# Editing a nanobody against small nuclear ribonucleoprotein E

The target is small nuclear ribonucleoprotein E from leotiomyceta: MSGRAGGGGARKTLLAPIHFIFKLLQQRTTVSIWLYEQLAFRIEGKIRGFDEFMNLVIDDAVEVKMATKTDEEKRRPLGQILLKGDNVSLIQAVQ

The starting nanobody, numbered sequentially rather than by an antibody scheme, is: EVQLVESGGGLVQAGGSLRLSCVASGITSSSPTRAWYRQPPGNERDWVATILSEDTYYADSVKGRFTVSRDNAKNTLYLQMNSLEPEDTATYYCWDIGNLIWGQGTLVTVSS

All structures and binding outcomes here are computed predictions, not measurements.

## L52→V

The L52→V change is predicted to hurt binding badly. In the starting design, our first reference, this CDR2 leucine rests against the target's I18, F50 and E52. With valine, the model finds no convincing placement for the nanobody. Valine is also hydrophobic but a carbon shorter, so reach probably matters here. Leucine stays.

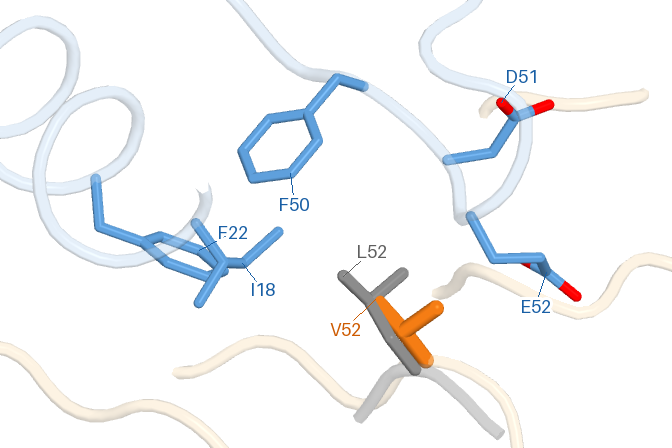
L52→V overlaid on the reference pose, with the old side chain gray, the new one orange, and target residues I18, F22, F50, D51 and E52 blue. Each close-up shows one of several predicted models, with close polar atoms joined by dashes; the description keeps to bonds found in a majority of the models.

## A59→P

Predicted binding under A59→P is severely impaired. The CDR2 alanine only grazes target Q26, yet the variant has no reliable docking. Its neighbour D60 hydrogen-bonds to Q26, partly through backbone, and proline's rigid ring may distort that stretch. The edit is dropped.

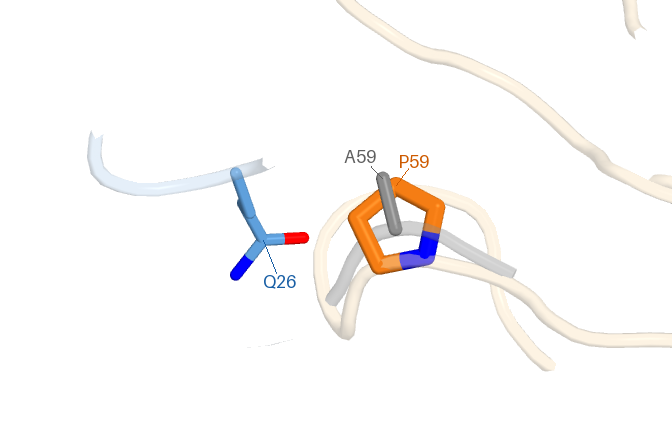
A59→P overlaid on the reference pose, beside target Q26.

## G98→K

In the model, the G98→K variant seems to bind more strongly than the reference. Neither residue makes a lasting target contact from this CDR3 position, so contacts do not explain the gain. Lysine might restrict a flexible loop or add favourable charge. This variant becomes the reference.

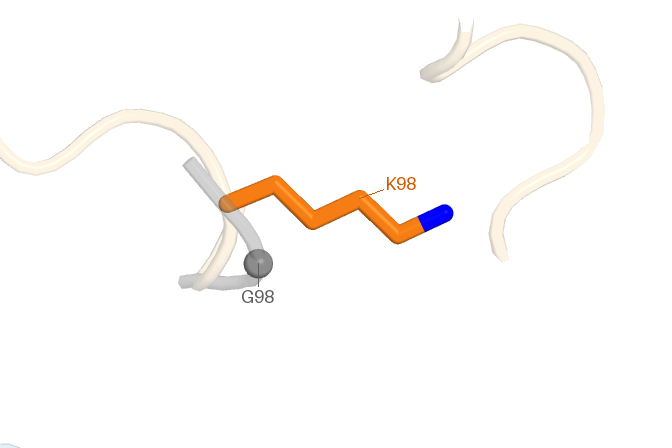
G98→K, with no target residue near enough to draw.

## I97→M

Swap in I97→M and the nanobody ends up a stronger predicted binder. This CDR3 position keeps its packing against target F50, D51, N55 and V57, while giving up L82.

The neighbouring loops adjust too. Binder T33 moves its hydrogen bond from the target backbone at E52 to that at F50 and stops packing against D51. Binder L52 gains target F22 and D51, while binder P32 leaves E52. The flexible, unbranched methionine may let the loops settle better, and it is carried forward alongside K98.

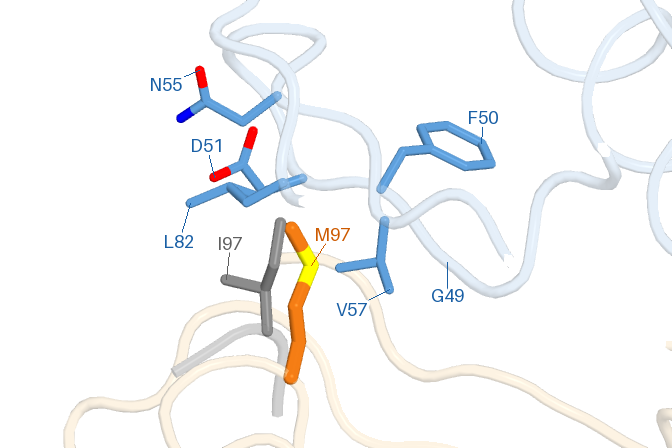
I97→M among target G49, F50, D51, N55, V57 and L82.

## S29→D/L52→V/E54→D

The S29→D/L52→V/E54→D form is expected to grip the target less tightly. Binder positions 29 in CDR1 and 54 in CDR2 have no persistent contacts before or after. Valine keeps target D51 and E52 but loses both aromatic rings, F22 and F50, while binder M97 picks up G49. Lost hydrophobic packing is the likeliest cause, though three edits together cannot establish that. None is kept.

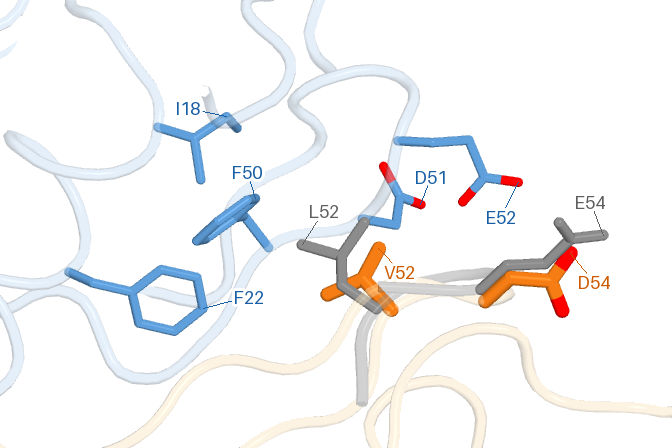
L52→V and E54→D, with target I18, F22, F50, D51 and E52.

## L52→V with M97 and K98 in place

Modelled binding after L52→V alone is weaker. Valine holds target F50, D51 and E52 but no longer reaches F22, and binder M97 again gains G49. Shortening this side chain is therefore enough to do harm without the two aspartates. The penalty is milder than in the starting design, perhaps because the edited CDR3 helps hold the pose. The reference stands.

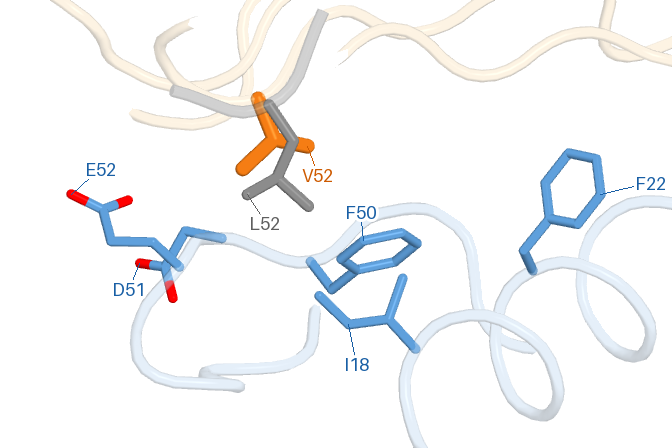
L52→V against target I18, F22, F50, D51 and E52.

## T33→S/L52→S/Y57→G

The T33→S/L52→S/Y57→G change greatly harms predicted binding. In the reference, T33 in CDR1 bonds to the backbone of target F50, L52 spans target F22 and F50 through E52, and Y57 in CDR2 covers the target's helical I18 and F22. All three side chains shrink, and no dependable complex emerges. Too much nonpolar surface has probably gone, but the blame cannot be divided. The variant is discarded.

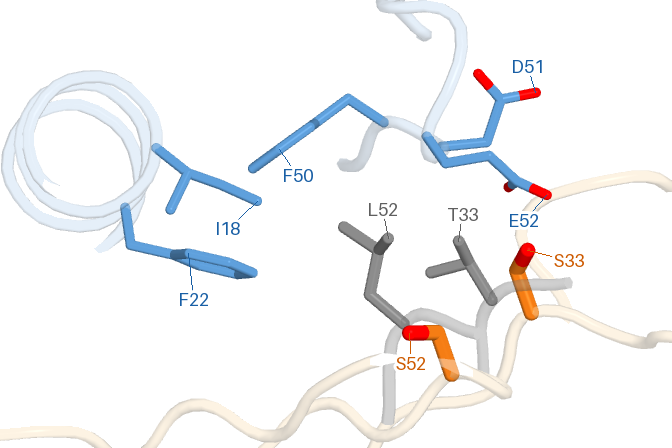
L52→S and T33→S superimposed on the reference pose, near target I18, F22, F50, D51 and E52.

## P32→G/S53→K/E54→D

Computed binding under P32→G/S53→K/E54→D is improved. In CDR2, serine 53 only brushes target E52, whereas lysine packs against it. That brings a positive side chain beside an acidic one, although no salt bridge is seen. Glycine in CDR1 gives up proline's contact with target D51, and binder position 54 still has no stable partner.

The lysine is an appealing explanation, but a freer CDR1 backbone could also contribute, and no variant isolates either. All three edits enter the reference.

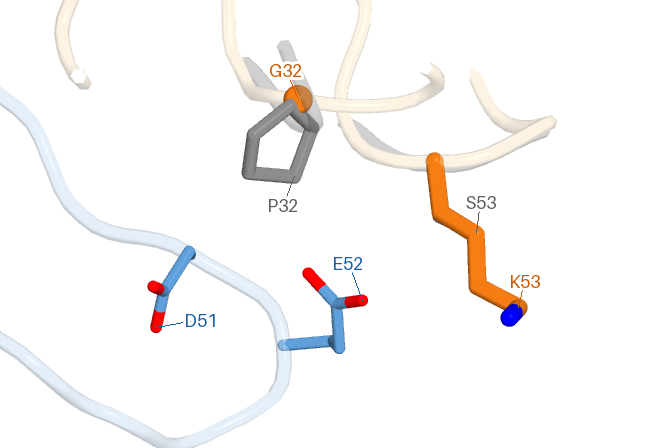
S53→K and P32→G beside target D51 and E52.

## L52→Y/K53→H/Y57→G

The L52→Y/K53→H/Y57→G variant appears, by prediction, to bind far less strongly than the reference. Tyrosine 52 lies against target I18, F22 and F50 but leaves D51 and E52. Histidine also loses E52, and glycine merely skims the target helix.

The whole nanobody shifts. Its S31 gains a hydrogen bond to target E52, but framework Y37 loses its bond to the backbone of target R48, and framework E44 loses its salt bridge to target R28. Redistributing bulk in CDR2 may thus disturb distant anchors. The edits are dropped.

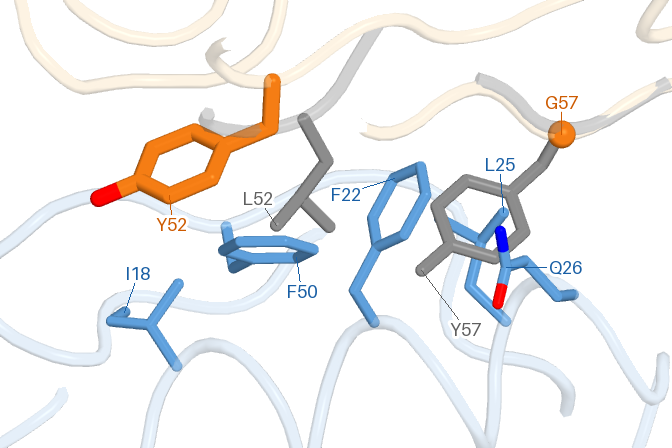
L52→Y and Y57→G, with the reference laid onto the new pose, near target I18, F22, L25, Q26 and F50.

## L100→N

Put in L100→N and the nanobody is predicted to bind much like the reference. The CDR3 leucine touches target V57, while asparagine instead hydrogen-bonds to target Q80. A polar contact apparently makes up for a nonpolar one. With no clear gain, leucine stays.

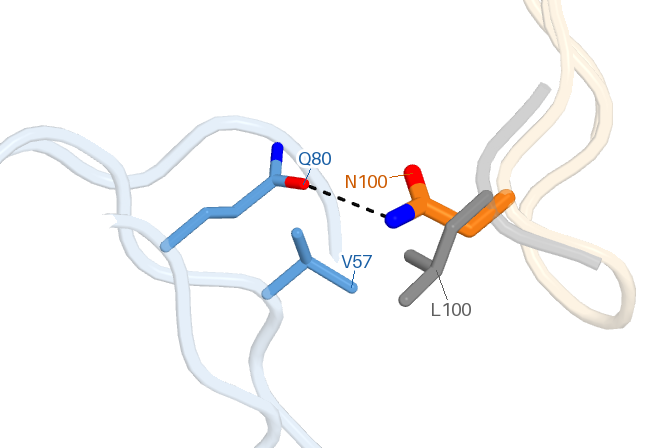
L100→N with target V57 and Q80.

## L52→V/M97→I/K98→G

The L52→V/M97→I/K98→G form holds the target far less tightly in the model. Valine retains only target E52, isoleucine trades target N55 for G49, and position 98 remains out of contact. The pose moves, and binder T33 bonds to target E52 instead of the F50 backbone. The result fits the single edits, since two helpful changes are reversed and a harmful one is added. The reference is unchanged.

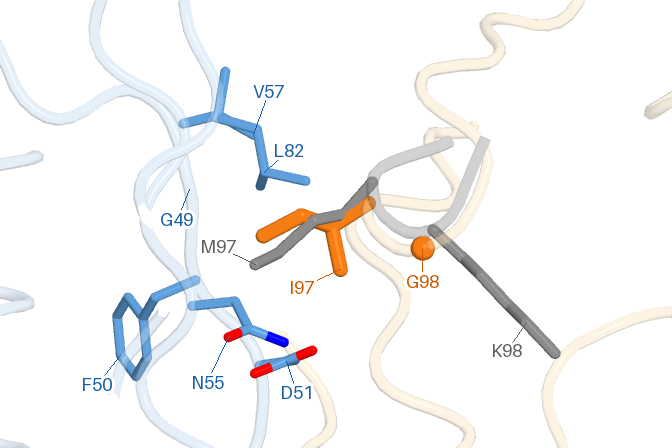
M97→I and K98→G, with target G49, F50, D51, N55, V57 and L82.

## T50→V

Predicted binding after T50→V is much weaker. This CDR2 threonine sits against target F22, and the variant cannot be placed with confidence. Valine is nearly the same shape and should suit an aromatic neighbour, so that contact does not explain the loss. The hydroxyl may support the nanobody's own local structure. Threonine stays.

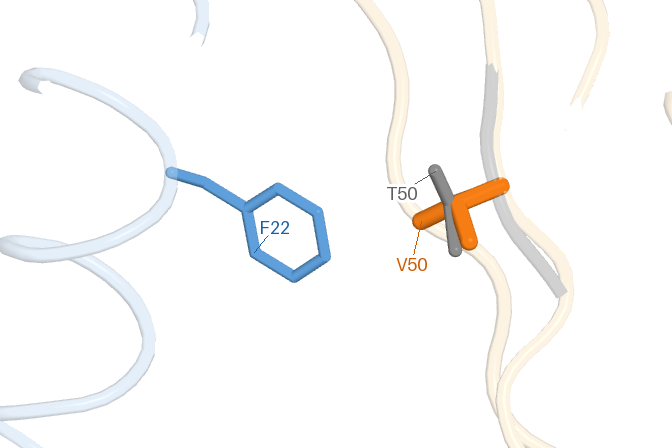
T50→V overlaid on the reference pose, next to target F22.

## T33→F/L52→M/Y57→N

The T33→F/L52→M/Y57→N change is computed to damage binding heavily, leaving no credible pose. Phenylalanine adds bulk and lacks a hydroxyl to offer the backbone of target F50. Methionine reshapes the contact with target F22 and F50, and asparagine removes the ring covering I18 and F22. Any of these could be responsible, and none is kept.

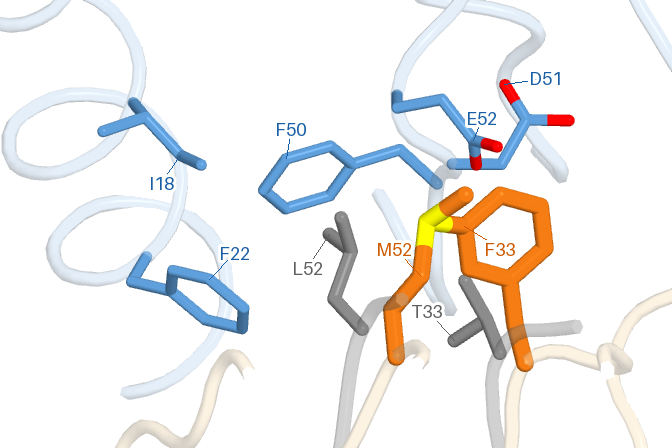
L52→M and T33→F superimposed on the reference pose, with target I18, F22, F50, D51 and E52.

## L52→G/M97→L/L100→M

Binding under L52→G/M97→L/L100→M is expected to be sharply impaired, and the model settles on no clear arrangement. Glycine removes the side chain bridging target F22 and F50, while the CDR3 edits alter two residues touching target V57. The valine results make position 52 the main suspect, without clearing the others. The variant is set aside.

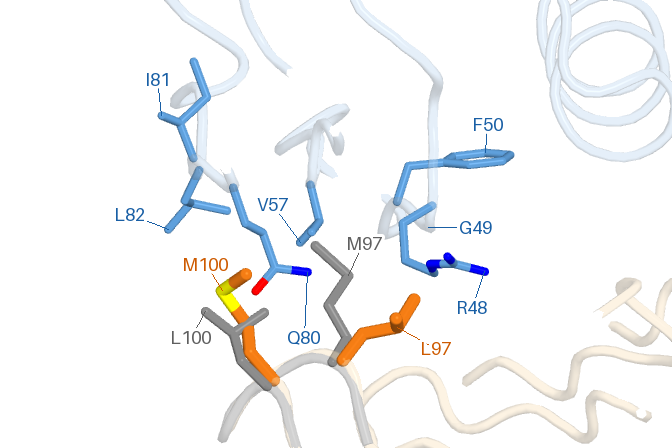
M97→L and L100→M overlaid on the reference pose, near target residues including F50, V57, Q80 and L82.

## T33→E/Y58→W/L100→D

The model suggests that T33→E/Y58→W/L100→D binds far less strongly than the reference. Glutamate loses threonine's hydrogen bond and hardly meets target F50. Aspartate leaves target V57 and just brushes Q80, while tryptophan in CDR2 only grazes target M1 and Q26. Binder L52 also slips off F22.

Glutamate's carboxylate cannot donate a hydrogen bond and may be repelled by target D51, though its share of the loss is unknown. The edits are dropped.

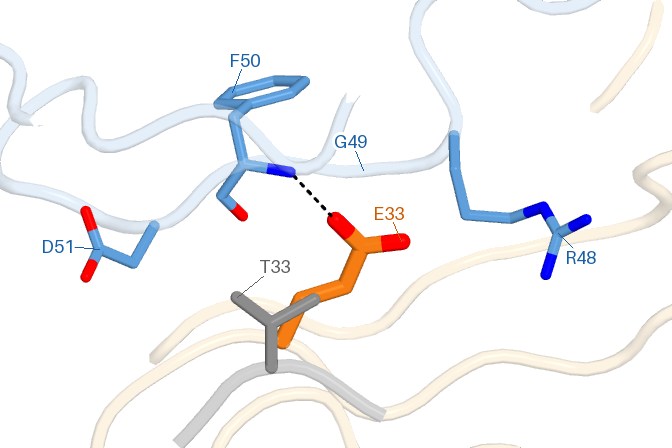
T33→E beside target R48, G49, F50 and D51.

## L52→K/K53→S/M97→Y

With L52→K/K53→S/M97→Y swapped in, the nanobody becomes a much weaker predicted binder, with no trustworthy pose. Lysine brings charge to where leucine meets two target phenylalanines, and serine removes the long side chain lying on target E52. Tyrosine may be too rigid and broad for methionine's place by target N55 and V57. Each is a plausible cost, and the reference stands.

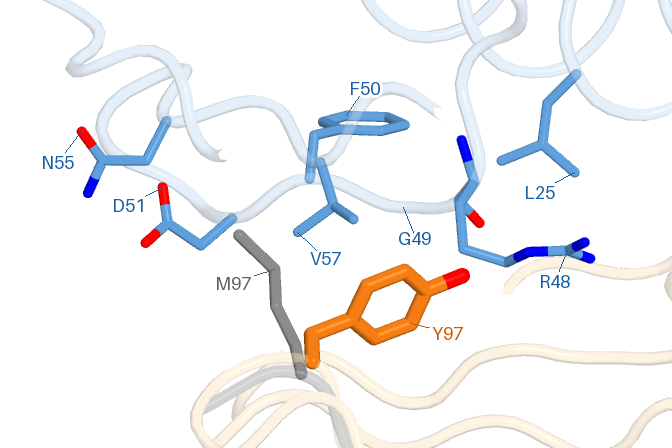
M97→Y overlaid on the reference pose, among target residues including F50, D51, N55 and V57.

## W95→H

Computed binding after W95→H is far weaker. The CDR3 tryptophan lies across R48, G49 and V57 on the target's strands, and with histidine no well-defined complex forms in the model. Because G49 has no side chain, a broad ring can approach the sheet closely. The smaller, more polar histidine probably covers that patch poorly. Tryptophan stays.

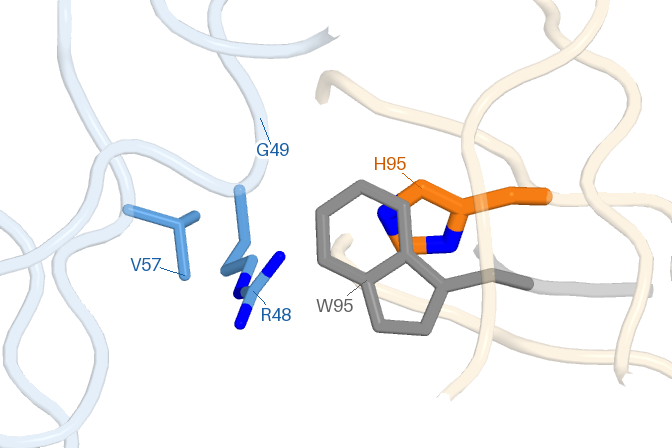
W95→H with target R48, G49 and V57.

## The final design and what the target asks of a binder

The best design carries P32→G/S53→K/E54→D/I97→M/G98→K. It is predicted to bind far better than the start, with a confidently modelled interface: EVQLVESGGGLVQAGGSLRLSCVASGITSSSGTRAWYRQPPGNERDWVATILKDDTYYADSVKGRFTVSRDNAKNTLYLQMNSLEPEDTATYYCWDMKNLIWGQGTLVTVSS

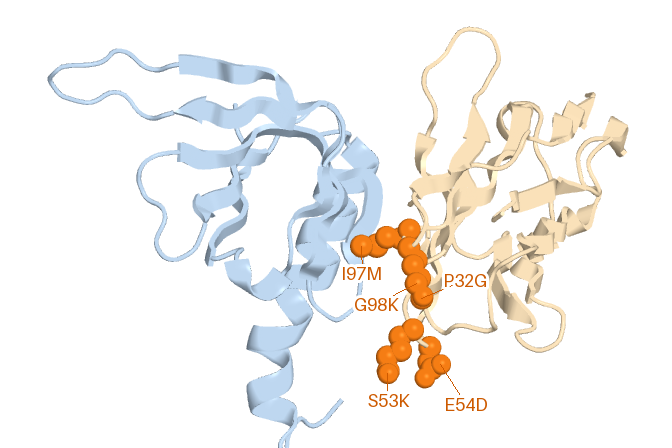
The final complex, with the target pale blue, the binder pale orange, and side chains that differ from the start as orange spheres.

The predictions favour hydrophobic cover over both the target's helix and its strands. Binder W47, T50 and Y57 gather around target F22, and L52 links that ring to F50. On the strands, the preference is for a broad tryptophan at binder position 95 and for methionine over isoleucine at 97.

Polar anchors complete the interface. Binder T33 and Y37 bond to the target backbone at F50 and R48, E44 and D46 pair with target R28, and D60 bonds to target Q26. Of these, only T33 is ever edited, and never alone, so their importance is inferred from structure. Lysine is favoured at binder position 98 and possibly at 53, while 100 accepts leucine or asparagine.

The predictions argue against shortening binder L52, replacing T50 with valine, shrinking W95 to histidine, or putting proline at 59. Combined edits also caution, less specifically, against removing the Y57 ring or placing bulk or negative charge at 33.